# Reading the interface between a minibinder and L-rhamnose mutarotase

The starting design is a helical minibinder of 88 residues that lays its second and third helices against L-rhamnose mutarotase from Alphaproteobacteria. All structures and binding effects here are computed, and only experiments could confirm them.

Target sequence: MRHCLALDLVDDADAIARYEAWHAPGAVPAAVTRSIRDADIIDMEIWRAHDRLFMIMETGPGFSPNAKAAADMASEDVQAWERLMWEFQRPLPQAAPGEKWVAMRRIYALSQQPS

Starting binder: PTDEEIKAILDPKMTALKAEIERLIAETKAAPNMDPHERPYIISQLNMMYRFLTNLQADPDAPVDVLKKAVARVAKFNEEVKAVLAAQ

This is the structural model for those sequences.
Amino acid sequence: MRHCLALDLVDDADAIARYEAWHAPGAVPAAVTRSIRDADIIDMEIWRAHDRLFMIMETGPGFSPNAKAAADMASEDVQAWERLMWEFQRPLPQAAPGEKWVAMRRIYALSQQPS
Amino acid sequence: PTDEEIKAILDPKMTALKAEIERLIAETKAAPNMDPHERPYIISQLNMMYRFLTNLQADPDAPVDVLKKAVARVAKFNEEVKAVLAAQ
């Protein structure tokens, strides 16, 4: 299943550069990558335009948001990563309390158009 | 004990933890000299944990081991926040 999510960054060029450096290949802590794979997330990409992020995530049938959240809360390494990410990330004004990445609604699909 | 008996014990604990989170959010917002990076982090984490416990309470299929881990972790974080507030 495809999920599309939005998040902003603090609008500071140095902070944005450091955020990107933390996501370079091999820079993300192994525990964070392991949490994603263990949750049956098949693939995940983060894209940036200016101070805006777009995440696209493909999940398998075993994916449970509650199970992943529980595992992440029990992982000190994942929690340390989340604390670090908070220095760079700026939730959308419309995010609910305690929400960070906001799920996006698909409003158009070419595959659903008439032949 | 059965899963239903365990859930009956854990549910009021989750309710109590959520009430405590509400108080801690108010106290964290009111703390006059808290580190400007620490305050928004603590408030965000408390709100996330409140939302997470609410979702678990509403889920009849939530596994008991998930509920136990959530209660323990939220309780630990609430105690850490209390310690930070006491040091102000």
């Amino acid at each position: 299943m495809r999920h599309c999510l939005a998040l902003d960054l603090v609008d500071d060029a140095d902070a944005i550069a450091r955020y990107e450096a933390w996501h370079a290949p091999g820079a993300v802590p192994a525990a964070v990558t392991r949490s994603i794979r263990d949750a049956d997330i098949i693939d995940m990409e983060i894209w940036r335009a200016h101070d805006r992020l777009f995440m696209i995530m493909e999940t398998g049938p075993g994916f449970s948001p509650n199970a992943k959240a529980a595992a992440d809360m029990a992982s000190e390494d994942v929690q340390a990563w989340e604390r670090l990410m908070w220095e760079f990330q700026r939730p959308l004004p419309q995010a609910a309390p305690g929400e960070k990445w906001v799920a996006m609604r698909r409003i158009y699909a070419l595959s659903q158009q008439p032949s | 004990p059965t899963d239903e008996e365990i859930k009956a014990i854990l549910d009021p604990k989750m309710t109590a933890l959520k009430a405590e989170i509400e108080r801690l959010i108010a106290e964290t917002k009111a703390a006059p000299n808290m580190d400007p990076h620490e305050r928004p982090y603590i408030i965000s984490q408390l709100n996330m944990m409140y939302r997470f416990l609410t979702n678990l309470q509403a889920d009849p299929d939530a596994p008991v081991d998930v509920l136990k881990k959530a209660v323990a972790r939220v309780a630990k974080f609430n105690e850490e926040v209390k310690a930070v507030l006491a040091a102000q």

Helix 2 supplies most of the interface. At one end, binder Pro40, Tyr41 and Ser44 gather around target Trp86, with the tyrosine also lying against target Arg83. In the middle, binder Gln45 hydrogen-bonds to target Gln79, while binder Asn47 and Met48 meet a target loop at Pro97 and Gly98. Farther along, binder Phe52 covers target Ala69, Ala70 and Met73, and binder Leu56 rests on target Asn66.

From helix 3, binder Arg73 touches target Met73 and hydrogen-bonds to its backbone, and binder Lys76 forms a salt bridge with target Glu76. Each variant is built on the running best, initially this design, and compared with it.

## Around target Trp86 and Glu76

The first variant combines Glu38Ile, Tyr41Arg and Asn47Met in the binder, and predicted binding is about unchanged. Position 38 gives up a faint contact with target Arg83. The new arginine also leaves Arg83, but stays against target Trp86 and hydrogen-bonds to its backbone, while the methionine keeps target Pro97. The binder shifts, bringing its Gln45 and Met48 onto the tryptophan. Gains and losses may cancel, and the mutations are not kept.

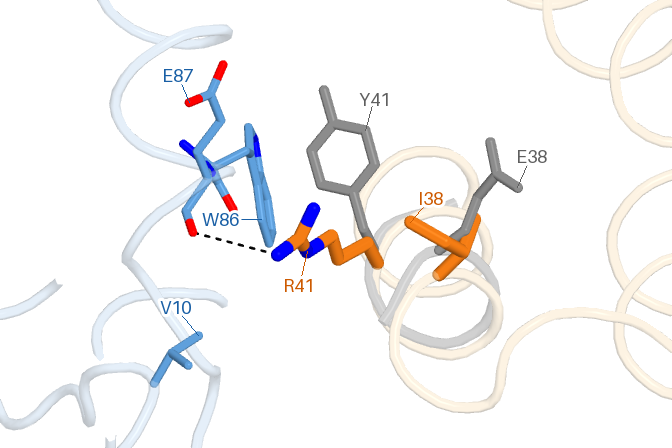
Tyr41Arg and Glu38Ile near target Val10, Trp86 and Glu87, with the old binder laid onto the new pose; old side chains are gray, new ones orange and target residues blue. Here and below, any dashes link polar atoms that lie close in one sampled model; only those that persist from model to model count as bonds in the text.

Lys76Ala leaves computed binding about level. Alanine cannot reach target Glu76, so the salt bridge disappears. That pair seems to contribute little, perhaps because water solvates the separate charges nearly as well. The lysine stays.

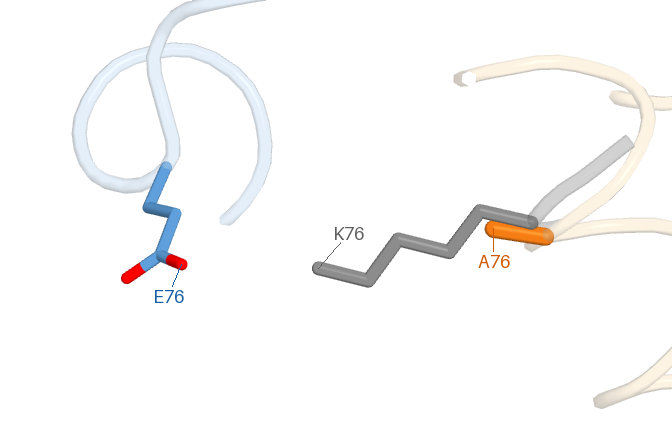
Lys76Ala beside target Glu76.

## Along the face of helix 2

With Glu38Asp, Tyr41Phe and Phe52Asp together, predicted affinity is lower. The variant has no reliable placement, so only the old contacts offer clues. The first mutation shortens a marginal side chain, the second removes a hydroxyl, and the third puts a charge where a ring covered target Ala69, Ala70 and Met73. Burying a carboxylate there would probably be costly, though its effect is not isolated.

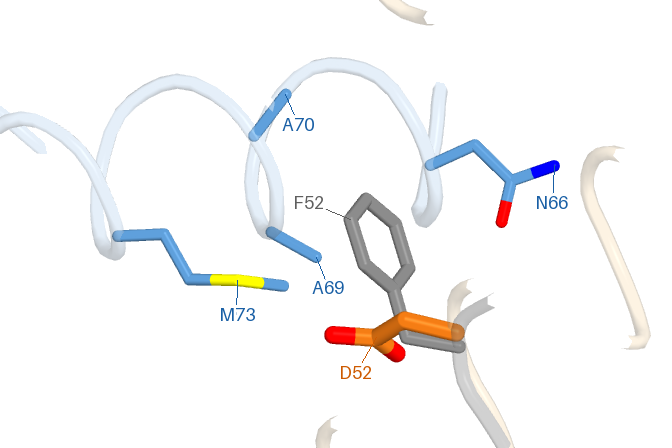
Phe52Asp near target Asn66, Ala69, Ala70 and Met73, with the variant laid onto the earlier design's pose.

Tyr41Ile, Met48Asn and Arg51Met are jointly predicted to impair binding. They remove the ring beside target Trp86, put a short amide where methionine met target Gly98, and take away a charge that grazed target Ala96, Pro97 and Glu99. Any of these could matter, and the new geometry is too uncertain to say which.

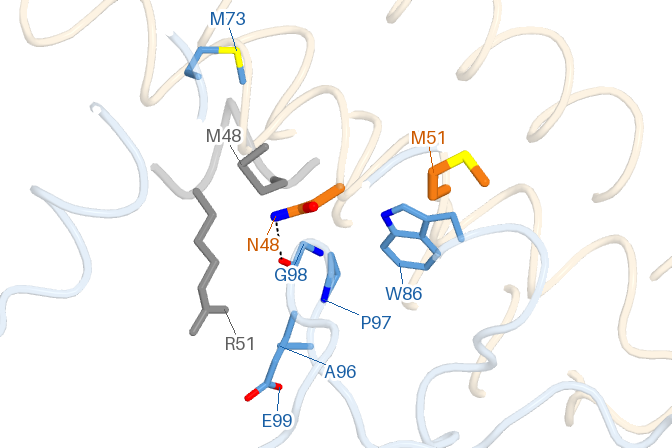
Met48Asn and Arg51Met with target Met73, Trp86 and the loop from Ala96 to Glu99.

For Pro40Gln, Tyr41Ile and Leu56Arg, computed binding goes down. Two neighbors of target Trp86 change at once, and the leucine against target Asn66 becomes long and charged. Both ends of the contact face may be disturbed, but there is no dependable model of the complex to check.

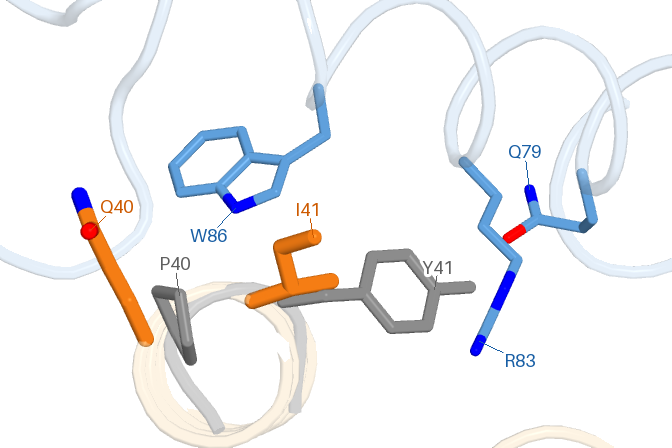
Tyr41Ile and Pro40Gln near target Gln79, Arg83 and Trp86, with the variant laid onto the earlier design's pose.

Combining Tyr41His, Asn47Ser and Phe52Leu gives roughly a tie by the score. Chemically these are mild swaps: the partner of target Trp86 remains aromatic, that of target Pro97 polar, and that of target Met73 hydrophobic. This may explain the tolerance, although the placement is uncertain. The starting design remains the running best.

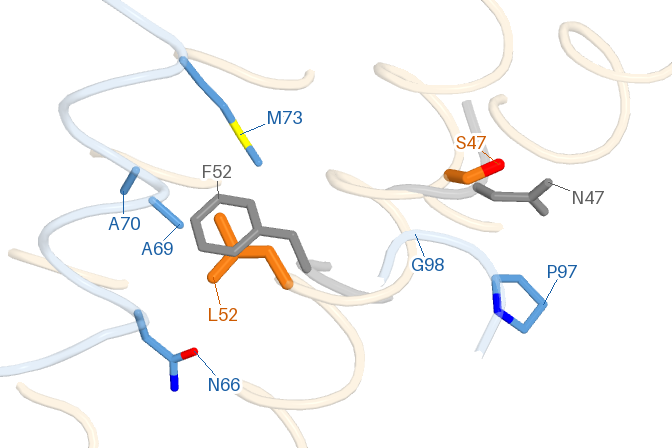
Phe52Leu and Asn47Ser with target Asn66, Ala69, Ala70, Met73, Pro97 and Gly98.

## The target loop at Pro97 and Gly98

Arg51Met on its own reduces predicted binding. The arginine only brushes target Ala96, Pro97 and Glu99, and the variant cannot be placed with confidence, so direct contacts do not explain the drop. A longer-range attraction to Glu99 is one possibility. This mutation may also account for part of the loss in the earlier triple that contained it.

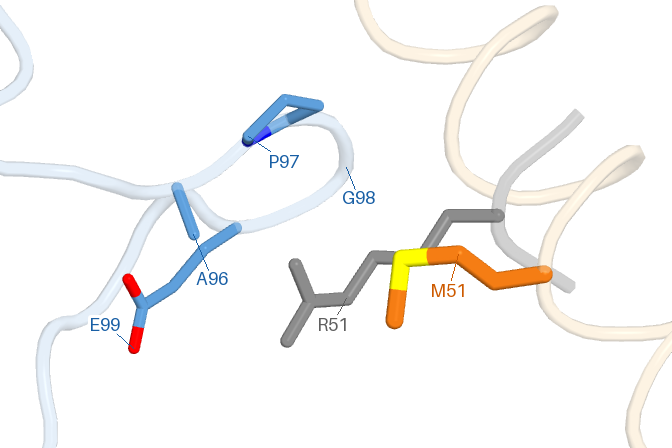
Arg51Met beside target Ala96, Pro97, Gly98 and Glu99.

Asn47Leu makes no clear difference to predicted affinity. Leucine lies against target Pro97 as asparagine did, so a greasier side chain apparently earns nothing extra here.

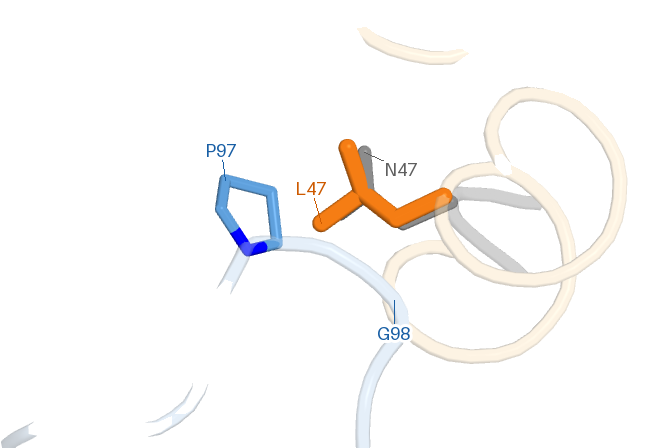
Asn47Leu next to target Pro97 and Gly98.

With Asn47His, predicted binding is again essentially unchanged. The ring keeps the contact with target Pro97, and binder Arg51 gains a hydrogen bond to that proline's backbone without evident benefit. Position 47 looks permissive, and asparagine is retained.

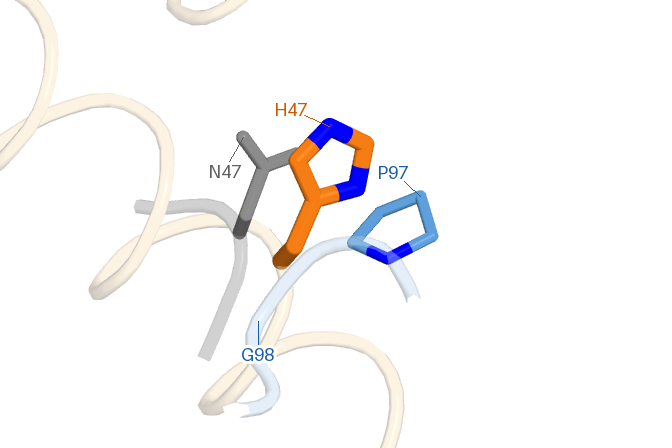
Asn47His next to target Pro97 and Gly98.

Met48Thr is inferior by the score. Methionine reaches target Gly98, where the lack of a side chain leaves the backbone open to close packing. Threonine may be too short to do this, and its branched shape suits a helix less well. Both ideas are inferences, since no trustworthy pose emerges.

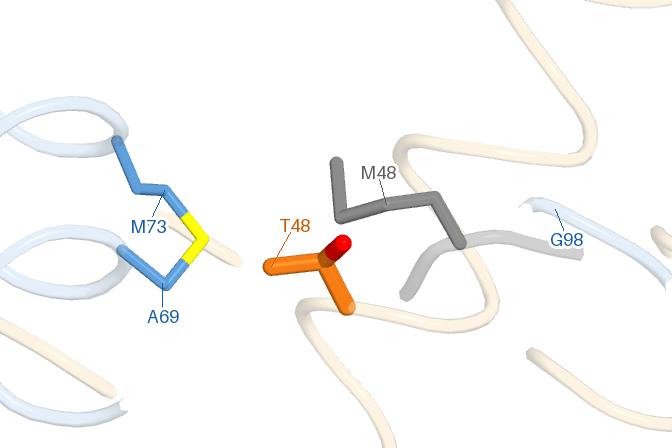
Met48Thr with target Ala69, Met73 and Gly98.

## Facing target Met73 and Gln79

Met49Arg is predicted to improve binding and becomes the running best. The methionine had no steady partner, whereas arginine lies against target Met73, which suits the hydrocarbon stem beneath its charged tip. Elsewhere, binder His37 meets target Glu87, binder Glu38 forms a salt bridge with target Arg83, and binder Tyr41 hydrogen-bonds to target Gln79. These gains appear to outweigh binder Arg73 leaving target Met73 and binder Phe52 leaving target Ala69.

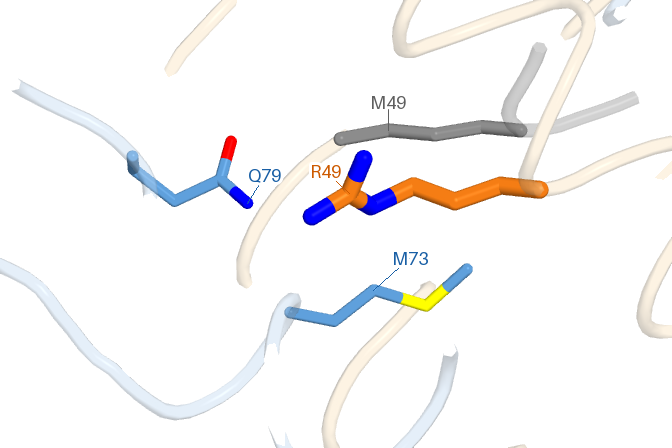
Met49Arg near target Met73 and Gln79.

At the same position, Arg49Ser sends computed binding down. Serine hardly reaches target Met73, and hydrogen bonds gained from binder Gln45 to target Gln79 and from binder Arg73 to the backbone of target Ala70 do not compensate. Since arginine outranks both long, nonpolar methionine and short, polar serine, the site seems to favor length and a polar tip together.

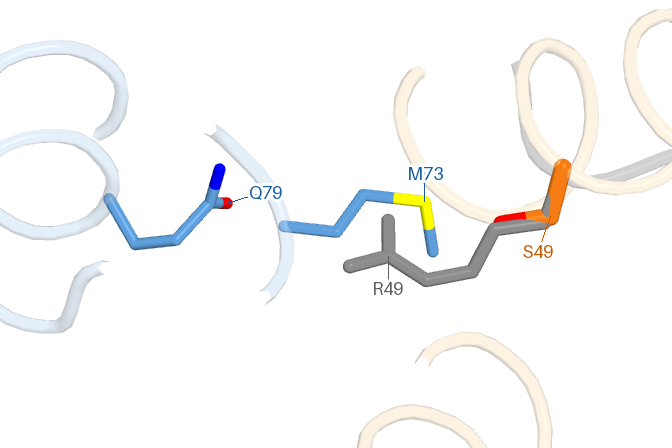
Arg49Ser near target Met73 and Gln79.

Gln45Asn gives a much higher predicted affinity and joins Arg49 in the running best. In the preceding design, the glutamine only skims target Gln79 and Glu82. Asparagine, one methylene shorter, settles against target Trp86 as the binder shifts. Binder Met48 also reaches the tryptophan, binder Arg49 hydrogen-bonds to target Gln79, and binder Arg51 meets target Gly98.

In exchange, binder His37, Glu38 and Pro40 lose their contacts with target Glu87, Arg83 and Trp86, respectively. The shorter amide plausibly lets the middle of the helix seat better, which would explain how so small a change reaches so many neighbors.

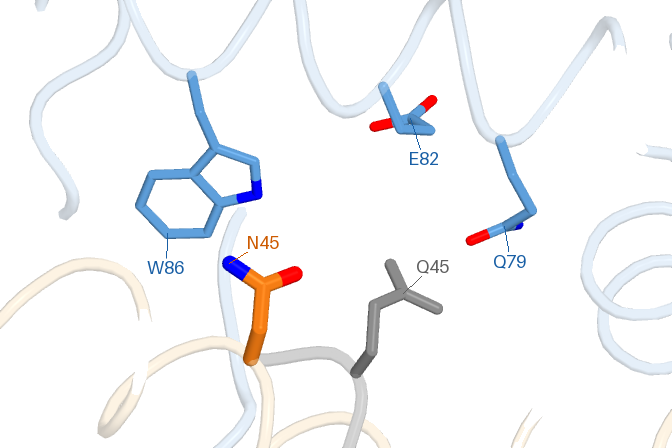
Gln45Asn among target Gln79, Glu82 and Trp86.

## The middle turns of helix 2

Phe52Leu, now made alone, sharply reduces predicted binding. Leucine still touches target Ala69, Ala70 and Met73 and adds Asn66, and binder Arg73 returns to target Met73. However, binder Met48 leaves target Trp86, binder Arg51 leaves target Gly98, and the backbone of binder Asn55 loses a hydrogen bond to target Asn66. In this setting, the larger ring may support the fit of the surrounding helix, and it is retained.

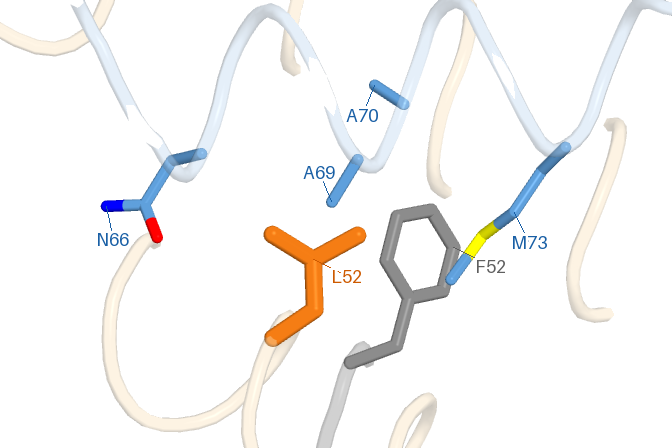
Phe52Leu against target Asn66, Ala69, Ala70 and Met73.

The variant carrying Tyr41Leu, Arg51Ser and Phe52Ile is far inferior by the score. It replaces a tyrosine that hydrogen-bonds to target Arg83 and touches target Trp86, an arginine on target Gly98, and the ring over target Met73. Shrinking all three probably removes too much support, but with the pose unresolved, the loss cannot be divided among them.

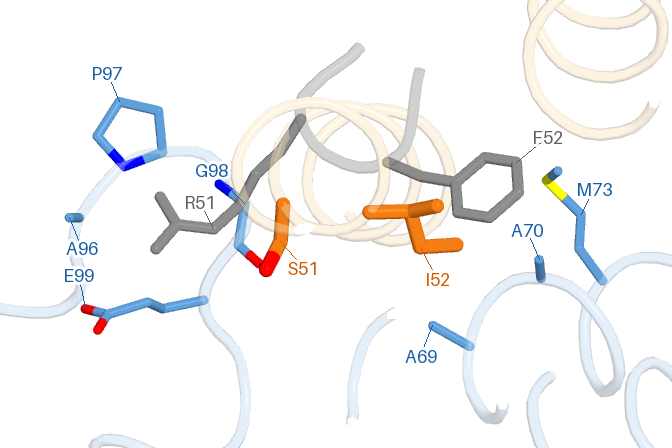
Arg51Ser and Phe52Ile with target Ala69, Ala70, Met73 and the loop from Ala96 to Glu99.

After Ser44Met, computed binding goes down steeply. Serine touches only target Trp86, while methionine also reaches target Pro91, Gly98 and Lys100. The binder moves, its Met48 loses the tryptophan, and the backbones of its Asn55 and Asp59 lose hydrogen bonds to target Asn66, although binder Phe52 and Leu56 now touch that residue. The longer side chain may act as a wedge, adding local contact at the expense of the overall fit.

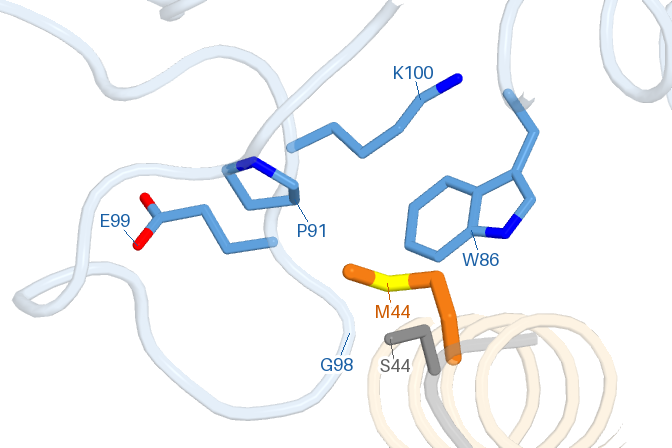
Ser44Met among target Trp86, Pro91, Gly98, Glu99 and Lys100.

## Where helices 2 and 3 meet the target

Asn47Ser, Met48Arg and Lys69His together are predicted to impair binding severely. The original side chains contact target Pro97, target Trp86 and Gly98, and target Ala74, respectively; where their replacements sit is unclear. Position 47 has been tolerant, so suspicion falls on the new charge at 48 or the ring at 69, though neither is tested alone.

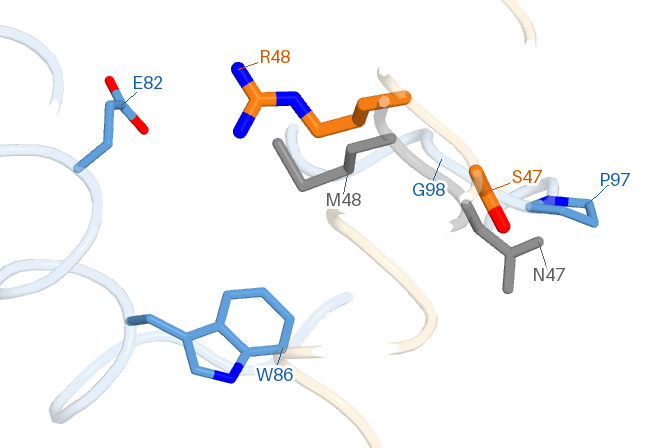
Met48Arg and Asn47Ser near target Glu82, Trp86, Pro97 and Gly98.

With Lys69Thr, predicted affinity is much lower. Threonine keeps the contact with target Ala74, so the local picture explains little. Farther away, binder Met48 trades target Trp86 for Met73, binder Arg51 leaves target Gly98, and binder Asn55 loses its backbone hydrogen bond to target Asn66. The losses resemble those of Phe52Leu and suggest that helix 3 influences how helix 2 sits. The running best still carries only Met49Arg and Gln45Asn.

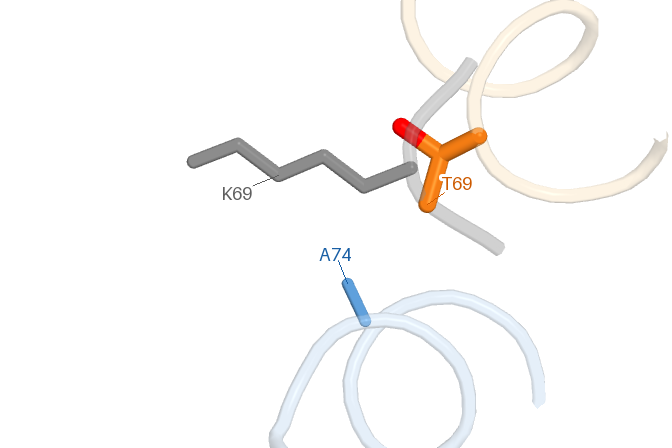
Lys69Thr beside target Ala74.

When Phe52Leu, Lys69Thr and Arg73Ala are made together, computed binding goes up, giving a new running best. Binder Arg73 had touched target Ala74 and Glu76 and hydrogen-bonded to the Ala74 backbone. The alanine replacing it sits against target Met73 and Ala74. In a shifted pose, binder position 69 moves from target Ala74 to Ala70, and binder Leu52 covers target Asn66, Ala69, Ala70 and Met73. Binder Glu38 regains its salt bridge with target Arg83, binder Tyr41 leans on that same arginine, and binder Leu56 meets target Asn66.

Two of these mutations are strongly unfavorable alone, so their effects depend on context. Removing the bulky arginine may let the smaller side chains settle together, but Arg73Ala is never tested by itself and cannot take sole credit. This variant also loses the contact between binder Met48 and target Trp86, along with the backbone hydrogen bonds to target Asn66, so those losses cannot fully explain the earlier drops.

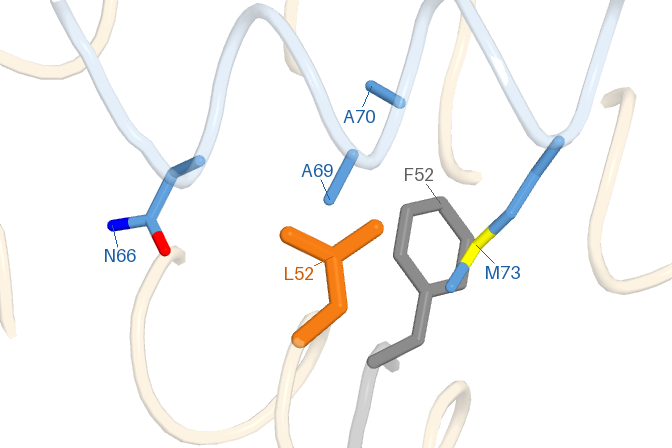
Phe52Leu with target Asn66, Ala69, Ala70 and Met73.

## What this target wants from a binder

The overall best design carries Gln45Asn, Met49Arg, Phe52Leu, Lys69Thr and Arg73Ala. Its predicted affinity is far higher than that of the starting design, and its interface is modelled with confidence.

Final binder: PTDEEIKAILDPKMTALKAEIERLIAETKAAPNMDPHERPYIISNLNMRYRLLTNLQADPDAPVDVLKTAVAAVAKFNEEVKAVLAAQ

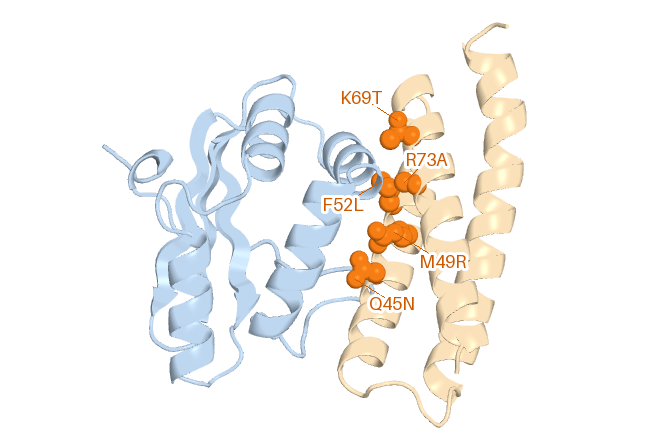
The whole final complex, with the target pale blue, the binder pale orange and side chains that differ from the start shown as orange spheres.

Around target Trp86, the predictions favor compact side chains: serine over methionine at binder position 44, and asparagine over glutamine at 45. Asn45 has no steady contact in the final complex, so its value may lie in the room it leaves. Binder His37 and Tyr41 also touch the tryptophan and binder Glu38 pairs with target Arg83, though none of these is tested alone.

In the center, the predictions favor reach. Binder Met48 and Arg51 extend to target Gly98, while binder Arg49 combines packing on target Met73 with a hydrogen bond to target Gln79. Binder position 47 accepts varied side chains, and the salt bridge from binder Lys76 appears dispensable in the starting design.

Along the target helix from Asn66 to Ala74, the favored surface is uncharged and largely nonpolar, made of binder Leu52, Leu56, Val66, Thr69 and Ala73. Leu52, Thr69 and Ala73 are best treated as a set. The predictions argue against introducing either of the first two alone, adding bulk at 44, shortening 48 or 49, or replacing the arginine at 51, and, less certainly, against a negative charge at 52.